# Mutations in a minibinder against a DUF2787 protein

The target is a DUF2787 domain-containing protein from Gammaproteobacteria.

Target sequence: MRIQYEGLALPVTKRFIDALIEVIEPVKEPMAEFITVNFRDPKYSAEQGGYHPVEIMITGRCGRYELCYITDFCYAGIGDCAELVKSLDFEFIAGTFQDITGYYPIEVAREIYPIWEDNFLTYWLDMGVFEVEVSS

Starting binder sequence: GLRPFHLKQVEELAAYLTEEEAEELRRFVAKFDEEGLGDFFIQTLLALVIVVERGNEEKAERALELMAESSVFGEAYDLAERLAERVRERVAAQ

Backbone model:
Amino acid sequence: MRIQYEGLALPVTKRFIDALIEVIEPVKEPMAEFITVNFRDPKYSAEQGGYHPVEIMITGRCGRYELCYITDFCYAGIGDCAELVKSLDFEFIAGTFQDITGYYPIEVAREIYPIWEDNFLTYWLDMGVFEVEVSS
Amino acid sequence: GLRPFHLKQVEELAAYLTEEEAEELRRFVAKFDEEGLGDFFIQTLLALVIVVERGNEEKAERALELMAESSVFGEAYDLAERLAERVRERVAAQ
């Protein structure tokens, strides 16, 4: 399978894409048009915190896919009212970026995306903090 | 507000630093937390520490370069560079 990453509005790396393919390809349904990958730190809680959950969606056909979005979540709110909300949301198809201050053209995220990706790959690949779930 | 996990991470980072540098770290954390970027900043520094501890200087240089060029975290670059040096010193002493 291939996931397109060159020419995107954000500098998505080959390392990120190769790692995604390695977890998706063994378990994906052959005809899946939408594939979601969820990254969860089992110790993450509203009370304690932890490594932020991440969801990545790709879409495509015939083994050729493109990124839909990468979303980083965190708990917001106090005590029993805490809810998971989007902390950073990179929407490649919609062409938007969201953080706690609002919604922007995706190009606004050009400086923070590579920092985010580098951190995420360190936690995922170097530290092994996430349980990974592929669904379609 | 920062959750206990991230507060613990700040103390882990501060343990590499002098008292003066740790105070500077806490000022940056408080500043970025007001902007909703506290967790992101703390974990950016933690990721740097991890790669430096493992001796991966190419990744450490990339992380520092990204921070230096960032309009968001660039003001904390000198602190991050000092932190990386403190980590190297600790690793070399073991």

All structures and binding outcomes described here are computed predictions, not measurements.

## Thr44 to Asn

Binder Thr44, in helix 3, rests against target Ile115 and hydrogen bonds to target Asn119. With Asn in its place, predicted affinity is far lower, and the starting design stays. No reliable complex emerges, perhaps because Asn keeps a polar group but lacks threonine's compact branch and methyl group.

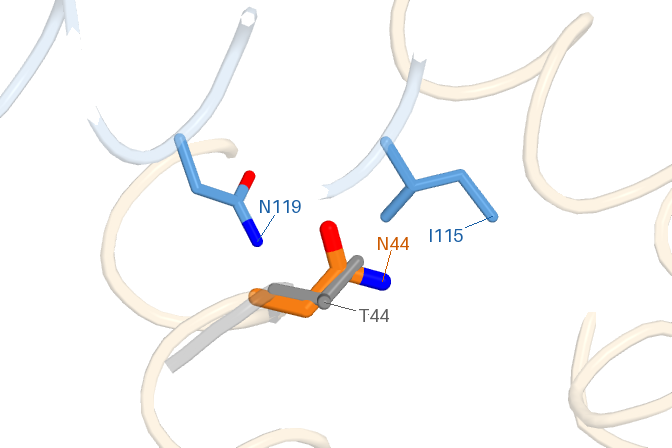
Thr44 to Asn, with the old side chain gray, the new one orange, and target Ile115 and Asn119 blue. Only one of the repeated predictions is pictured each time, with dashes for its possible hydrogen bonds; the text follows the consensus of the predictions, so the two can differ.

## Glu35 to Met and Ala47 to Tyr

Binder Glu35, in helix 2, grazes target Ile100, while binder Ala47, in helix 3, nestles against target Asn119, Thr122 and Tyr123. Mutating them to Met and Tyr is expected to reduce affinity greatly, so neither is kept. The binding mode becomes uncertain. Crowding at position 47 is plausible, although the two effects are not separated.

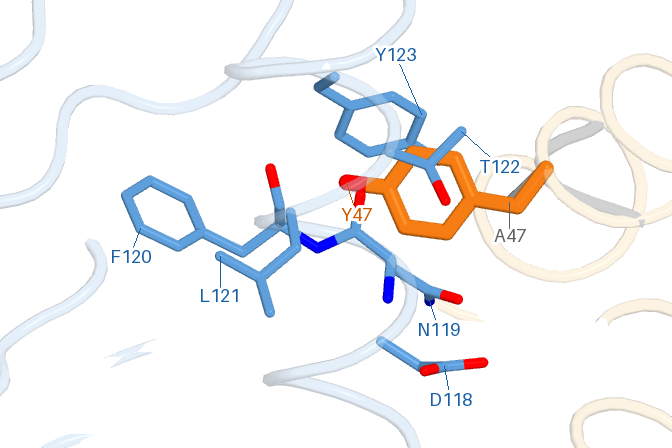
Ala47 to Tyr, overlaid on the earlier pose near target Asn119, Thr122 and Tyr123.

## Arg3 to Val and Ile50 to Gly

Arg3, in the binder's opening loop, contacts target Gln48 and Gly49 and hydrogen bonds to the target backbone at Ala46 and Gly77. Binder Ile50, in helix 3, leans on target Met127. With Val and Gly, predicted affinity is higher, making this the best design so far.

Val3 has no consistent partner, and Gly50 only brushes Met127. However, binder Phe5, Val51 and Arg54 gain contacts with target Ala46, Thr122 and Met127, respectively, while some helix 1 contacts disappear. Smaller side chains may let the binder settle differently, but neither mutation can be credited alone.

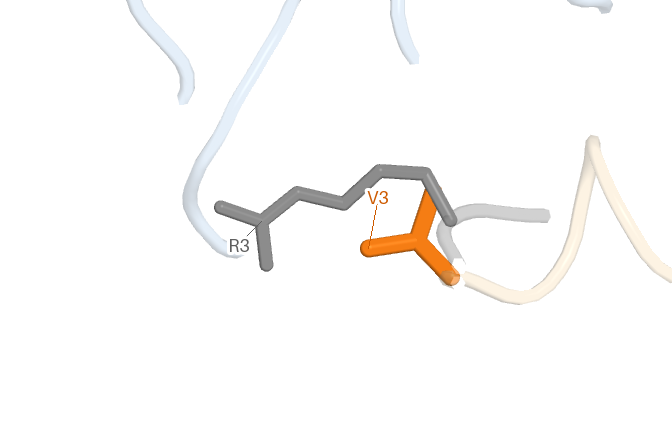
Arg3 to Val, with the old binder overlaid on the new pose.

## Gln43 to Tyr

In helix 3, binder Gln43 touches target His52 and hydrogen bonds to target Tyr123 through both backbone and side chain. Tyr is expected to reduce affinity sharply and is dropped. The variant cannot be placed reliably, suggesting that a rigid ring fits poorly where the flexible amide sits.

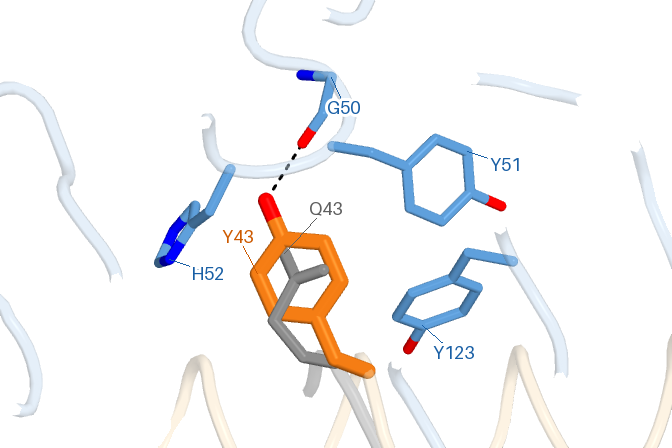
Gln43 to Tyr beside target Tyr51, His52 and Tyr123.

## Lys8 to Glu

Binder Lys8, in helix 1, lightly touches target Gln48. Glu gives a far lower predicted affinity than the best design so far, and Lys stays. Glu8 makes no lasting target contact. The reversed charge may be unwelcome near target Glu47, but the contacts alone do not explain so large a loss.

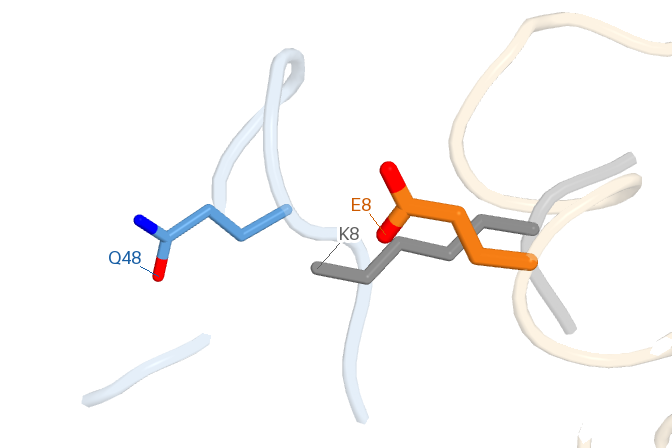
Lys8 to Glu near target Gln48.

## Phe5 to Trp and Arg54 to Phe

Binder Phe5, in helix 1, lies against target Ala46, Gln48 and Gly49. Binder Arg54, in helix 3, contacts target Met127 and hydrogen bonds to the backbone of target Asp126. Predicted affinity is lower with Trp and Phe, so both are set aside.

Trp5 adds contact with target Tyr44 and a hydrogen bond to the Ala46 backbone, whereas Phe54 merely skims Asp126. The cost could come from extra bulk at position 5 or from arginine's lost interactions.

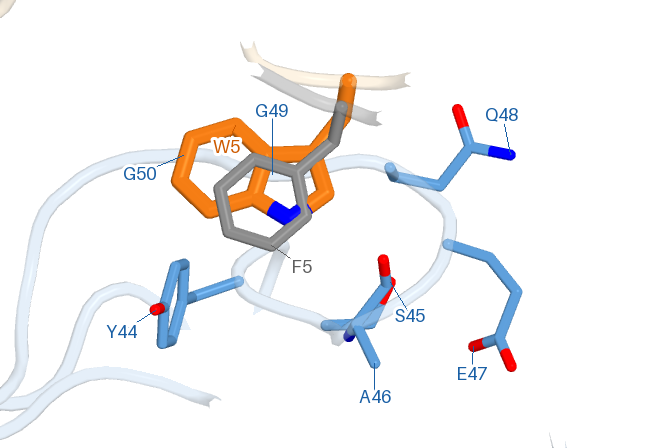
Phe5 to Trp along the target loop from Tyr44 to Gly50.

## Thr44 to Asp

This variant puts Asp where binder Thr44 meets target Ile115 and Asn119. Predicted affinity is much lower, and Thr is retained. No dependable binding mode is found, probably because a carboxylate is costly to strip of water beside a hydrophobic side chain.

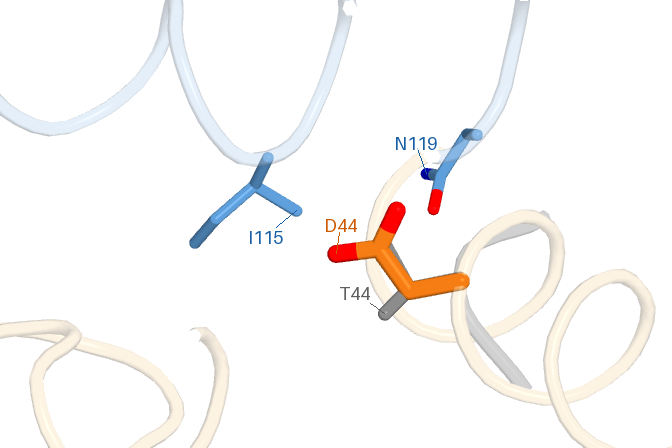
Thr44 to Asp, overlaid on the earlier pose beside target Ile115 and Asn119.

## Thr44 to Lys

Lys brings a positive charge to binder position 44, where Thr contacts target Ile115 and Asn119. It is expected to reduce affinity greatly and is discarded. The complex is again uncertain. The site seems to suit neither charge, and lysine's length may add crowding.

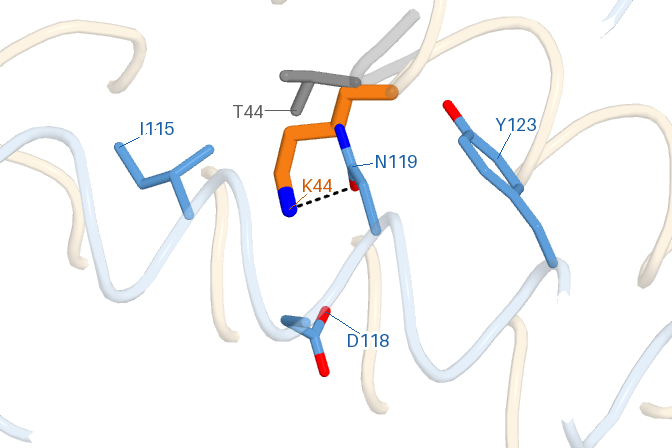
Thr44 to Lys among target Ile115, Asp118, Asn119 and Tyr123.

## Asp39 to Asn and Phe40 to Tyr

In the binder's helix 3, Asp39 hydrogen bonds to target His52, and Phe40 sits among target Leu88, Ile112, Ile115 and Trp116. With Asn and Tyr, predicted affinity is far lower, so neither goes forward. No convincing complex forms. A hydroxyl may be poorly tolerated in that hydrophobic pocket, though Asn39 could also contribute.

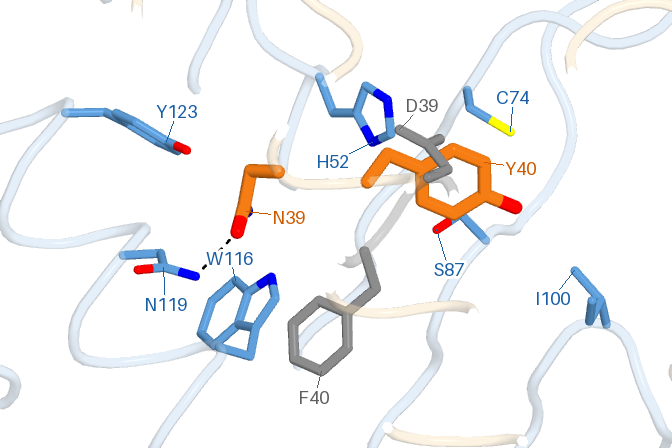
Asp39 to Asn and Phe40 to Tyr near target His52, Trp116 and Asn119.

## Gln9 to Ala

Binder Gln9, in helix 1, makes only glancing contact with target Gly50. Trimming it to Ala is expected to reduce affinity severely, and Gln remains. The binder no longer has a well-defined placement, a result that this slight contact does not explain.

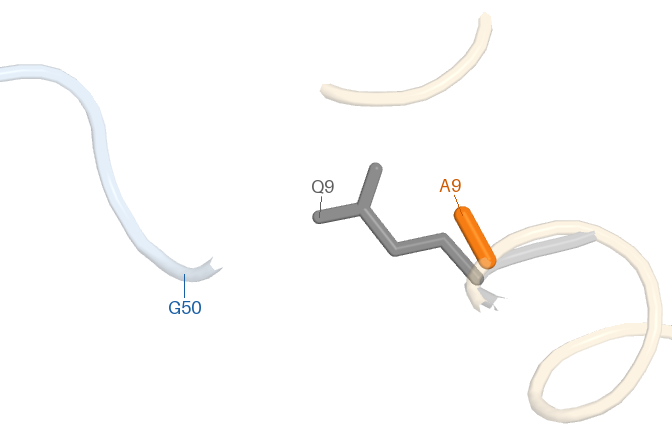
Gln9 to Ala, overlaid on the earlier pose near target Gly50.

## Asn56 to Asp

Asn56, in the binder loop after helix 3, just reaches target Asp126. Predicted affinity is much lower with Asp, which is not kept. Asp56 has no stable partner, binder Val51 leaves target Thr122, and binder Arg54 loses target Asp126 and Met127. Repulsion between the aspartates may push this end of the interface apart.

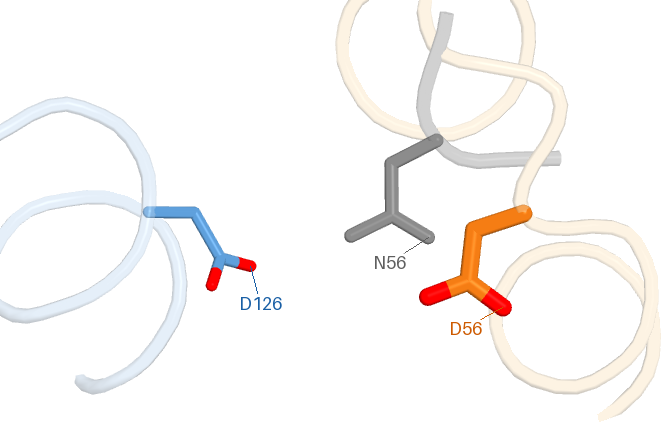
Asn56 to Asp near target Asp126.

## Ala47 to Phe

Here Phe replaces binder Ala47, whose methyl group fits against target Asn119, Thr122 and Tyr123. The mutation is expected to reduce affinity greatly, so Ala stays. No reliable complex is obtained. As with the variant carrying Tyr47, the helices probably approach too closely to admit a ring.

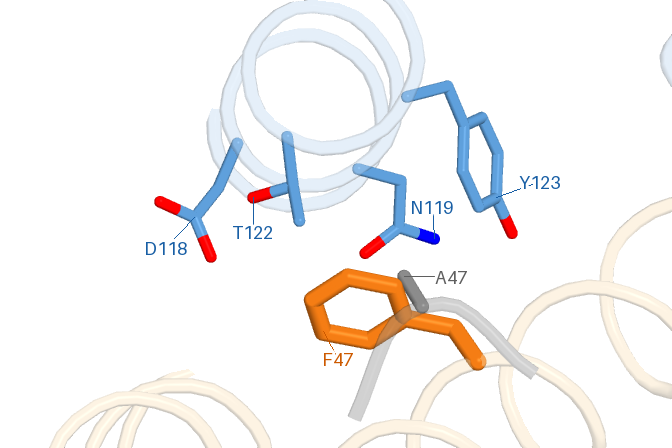
Ala47 to Phe facing target Asp118, Asn119, Thr122 and Tyr123.

## Lys59 to Ser

Binder Lys59, in helix 4, forms a salt bridge with target Asp118 and touches target Thr122, but lies near the like charge of target Arg15. Ser is expected to enhance affinity greatly and joins the best design so far.

Ser59 only grazes target Asp126. Binder Lys8 now packs against target Gln48, and binder Gln43 hydrogen bonds to the backbone of target Gly50. Relief of repulsion may help in this pose, but binder Arg62 now approaches Arg15, so that explanation is incomplete.

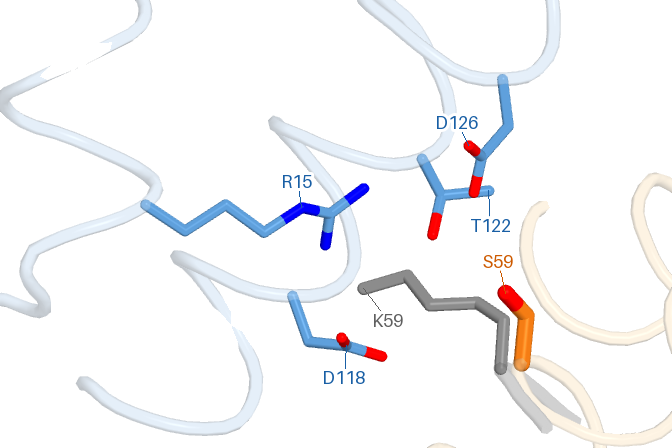
Lys59 to Ser with target Arg15, Asp118, Thr122 and Asp126.

## Phe40 to Tyr and Thr44 to Ile

Binder Phe40 occupies the target's hydrophobic pocket, and binder Thr44, one turn along, contacts target Ile115 and Asn119. Tyr and Ile together give a far lower predicted affinity and are dropped. The binding mode is unresolved. Ile cannot supply threonine's hydrogen bond, and Tyr adds polarity to the pocket; either could be responsible.

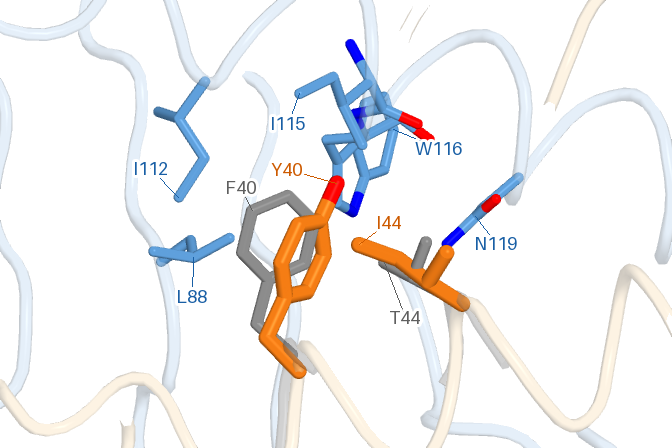
Phe40 to Tyr and Thr44 to Ile with target Leu88, Ile112, Ile115, Trp116 and Asn119.

## Asp39 to Ser

In the best design so far, binder Asp39 rests against target His52. Predicted affinity is higher with Ser, which is carried forward. Ser39 contacts target Cys74, binder Leu2 and Phe5 reach target Gly77, and Phe5 forms a backbone hydrogen bond with target Tyr75. A small, neutral residue may ease the approach to this target strand.

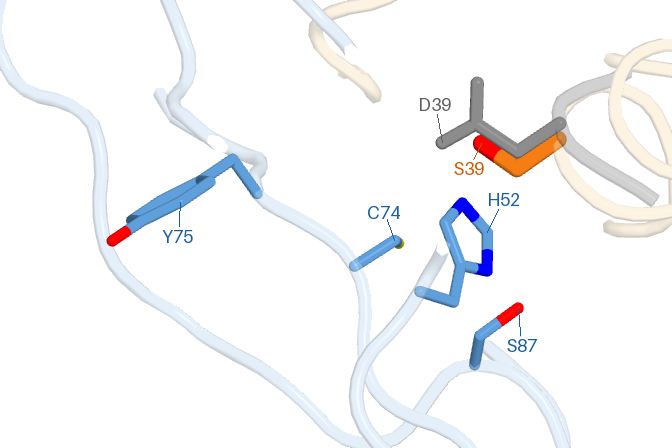
Asp39 to Ser near target His52, Cys74, Tyr75 and Ser87.

## Thr44 to Ser

Binder Thr44 packs against target Ile115 and Asn119 and hydrogen bonds to the latter. Ser, which lacks only the methyl group, is expected to reduce affinity sharply and is not adopted. The hydrogen bond survives, but the packing disappears, as do binder contacts with target Gly77 and Ala82. The site apparently needs threonine's methyl group alongside its hydroxyl.

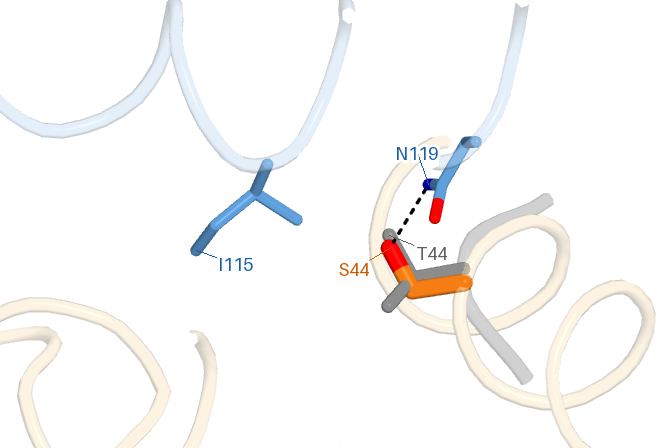
Thr44 to Ser beside target Ile115 and Asn119.

## Phe5 to Gly and Ser59 to Lys

Binder Phe5 now contacts target Ala46, Tyr75, Ala76, Gly77 and Ala82, while binder Ser59 hydrogen bonds to target Asp126. Introducing Gly and restoring Lys is expected to enhance affinity, and both are kept.

Gly5 makes a backbone hydrogen bond with Ala46, and binder Val3 settles against Ala46, Tyr75 and Ala76, perhaps using space the ring vacates. Lys59 is again near target Arg15, but its salt bridge is now to Asp126 instead of target Asp118. Its value may depend on the pose, or Gly5 may offset its cost.

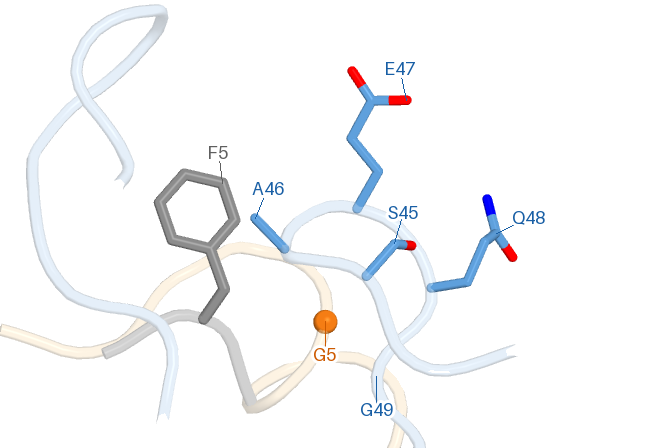
Phe5 to Gly, with the old binder overlaid on the new pose beside target Ser45 through Gly49.

## Gly5 to Tyr

Binder Gly5 meets target Ala46 through a backbone hydrogen bond. With Tyr, predicted affinity is far lower, so Gly remains. Tyr5 contacts target Tyr44, Ala46, Gly49 and Tyr75 and makes hydrogen bonds of its own. Yet binder Val3 loses Ala46 and Tyr75, and binder Gln9 loses its packing against target Gly50. The ring seems to displace interactions worth more than those it adds.

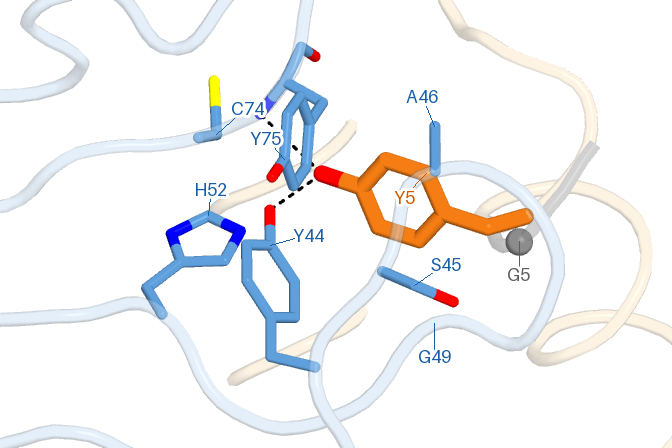
Gly5 to Tyr among target Tyr44, Ala46, Gly49 and Tyr75.

## Lys8 to Asn and Arg54 to Leu

Binder Lys8 hydrogen bonds to target Gln48, and binder Arg54 lies against target Met127. Asn and Leu leave predicted affinity essentially unchanged and are not carried forward. Asn8 bonds to the Gln48 backbone and Leu54 contacts target Asp126, though binder Gln9 loses packing against target Gly50. The exchanged contacts may roughly balance.

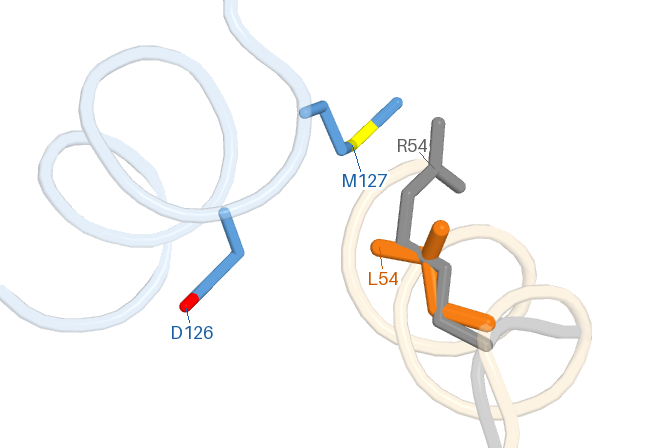
Arg54 to Leu beside target Asp126 and Met127.

## The resulting design and the target's preferences

The best design overall carries Arg3 to Val, Phe5 to Gly, Asp39 to Ser and Ile50 to Gly. Its complex is modelled with confidence, and its predicted affinity is far higher than that of the start.

Final binder sequence: GLVPGHLKQVEELAAYLTEEEAEELRRFVAKFDEEGLGSFFIQTLLALVGVVERGNEEKAERALELMAESSVFGEAYDLAERLAERVRERVAAQ

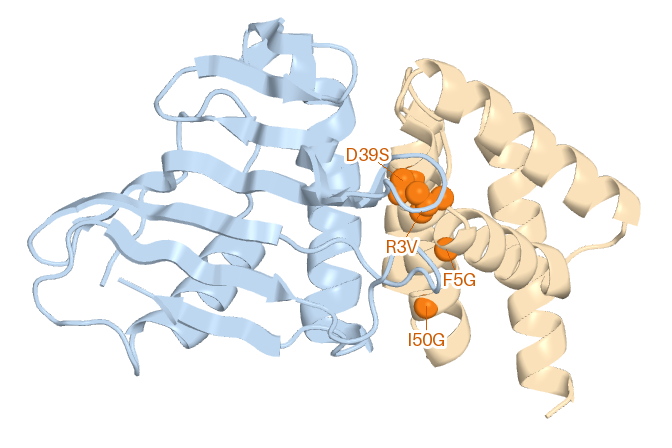
The final complex, with the target pale blue, the binder pale orange and side chains that differ from the start as orange spheres.

The predictions favor an interface built on binder helix 3. Phe40 fills the pocket of target Leu88, Ile112, Ile115 and Trp116. Binder Gln43 offers flexible hydrogen bonding, Thr44 supplies both methyl and hydroxyl to target Ile115 and Asn119, and a small Ala47 lets the helices meet. At binder position 39, neutral Ser is preferred to Asp.

Toward the edges, the predictions favor binder Gly5 paired with Val3, along with Gln9. Binder positions 8 and 54 tolerate Asn and Leu together, while Ser and Lys at position 59 each appear in improved variants.

They disfavor rings at binder positions 43 and 47, Tyr at 5, acidic residues at 8 and 56, and every tested replacement of Thr44. Tyr at 40 also looks worth avoiding, although it is tested only alongside other mutations.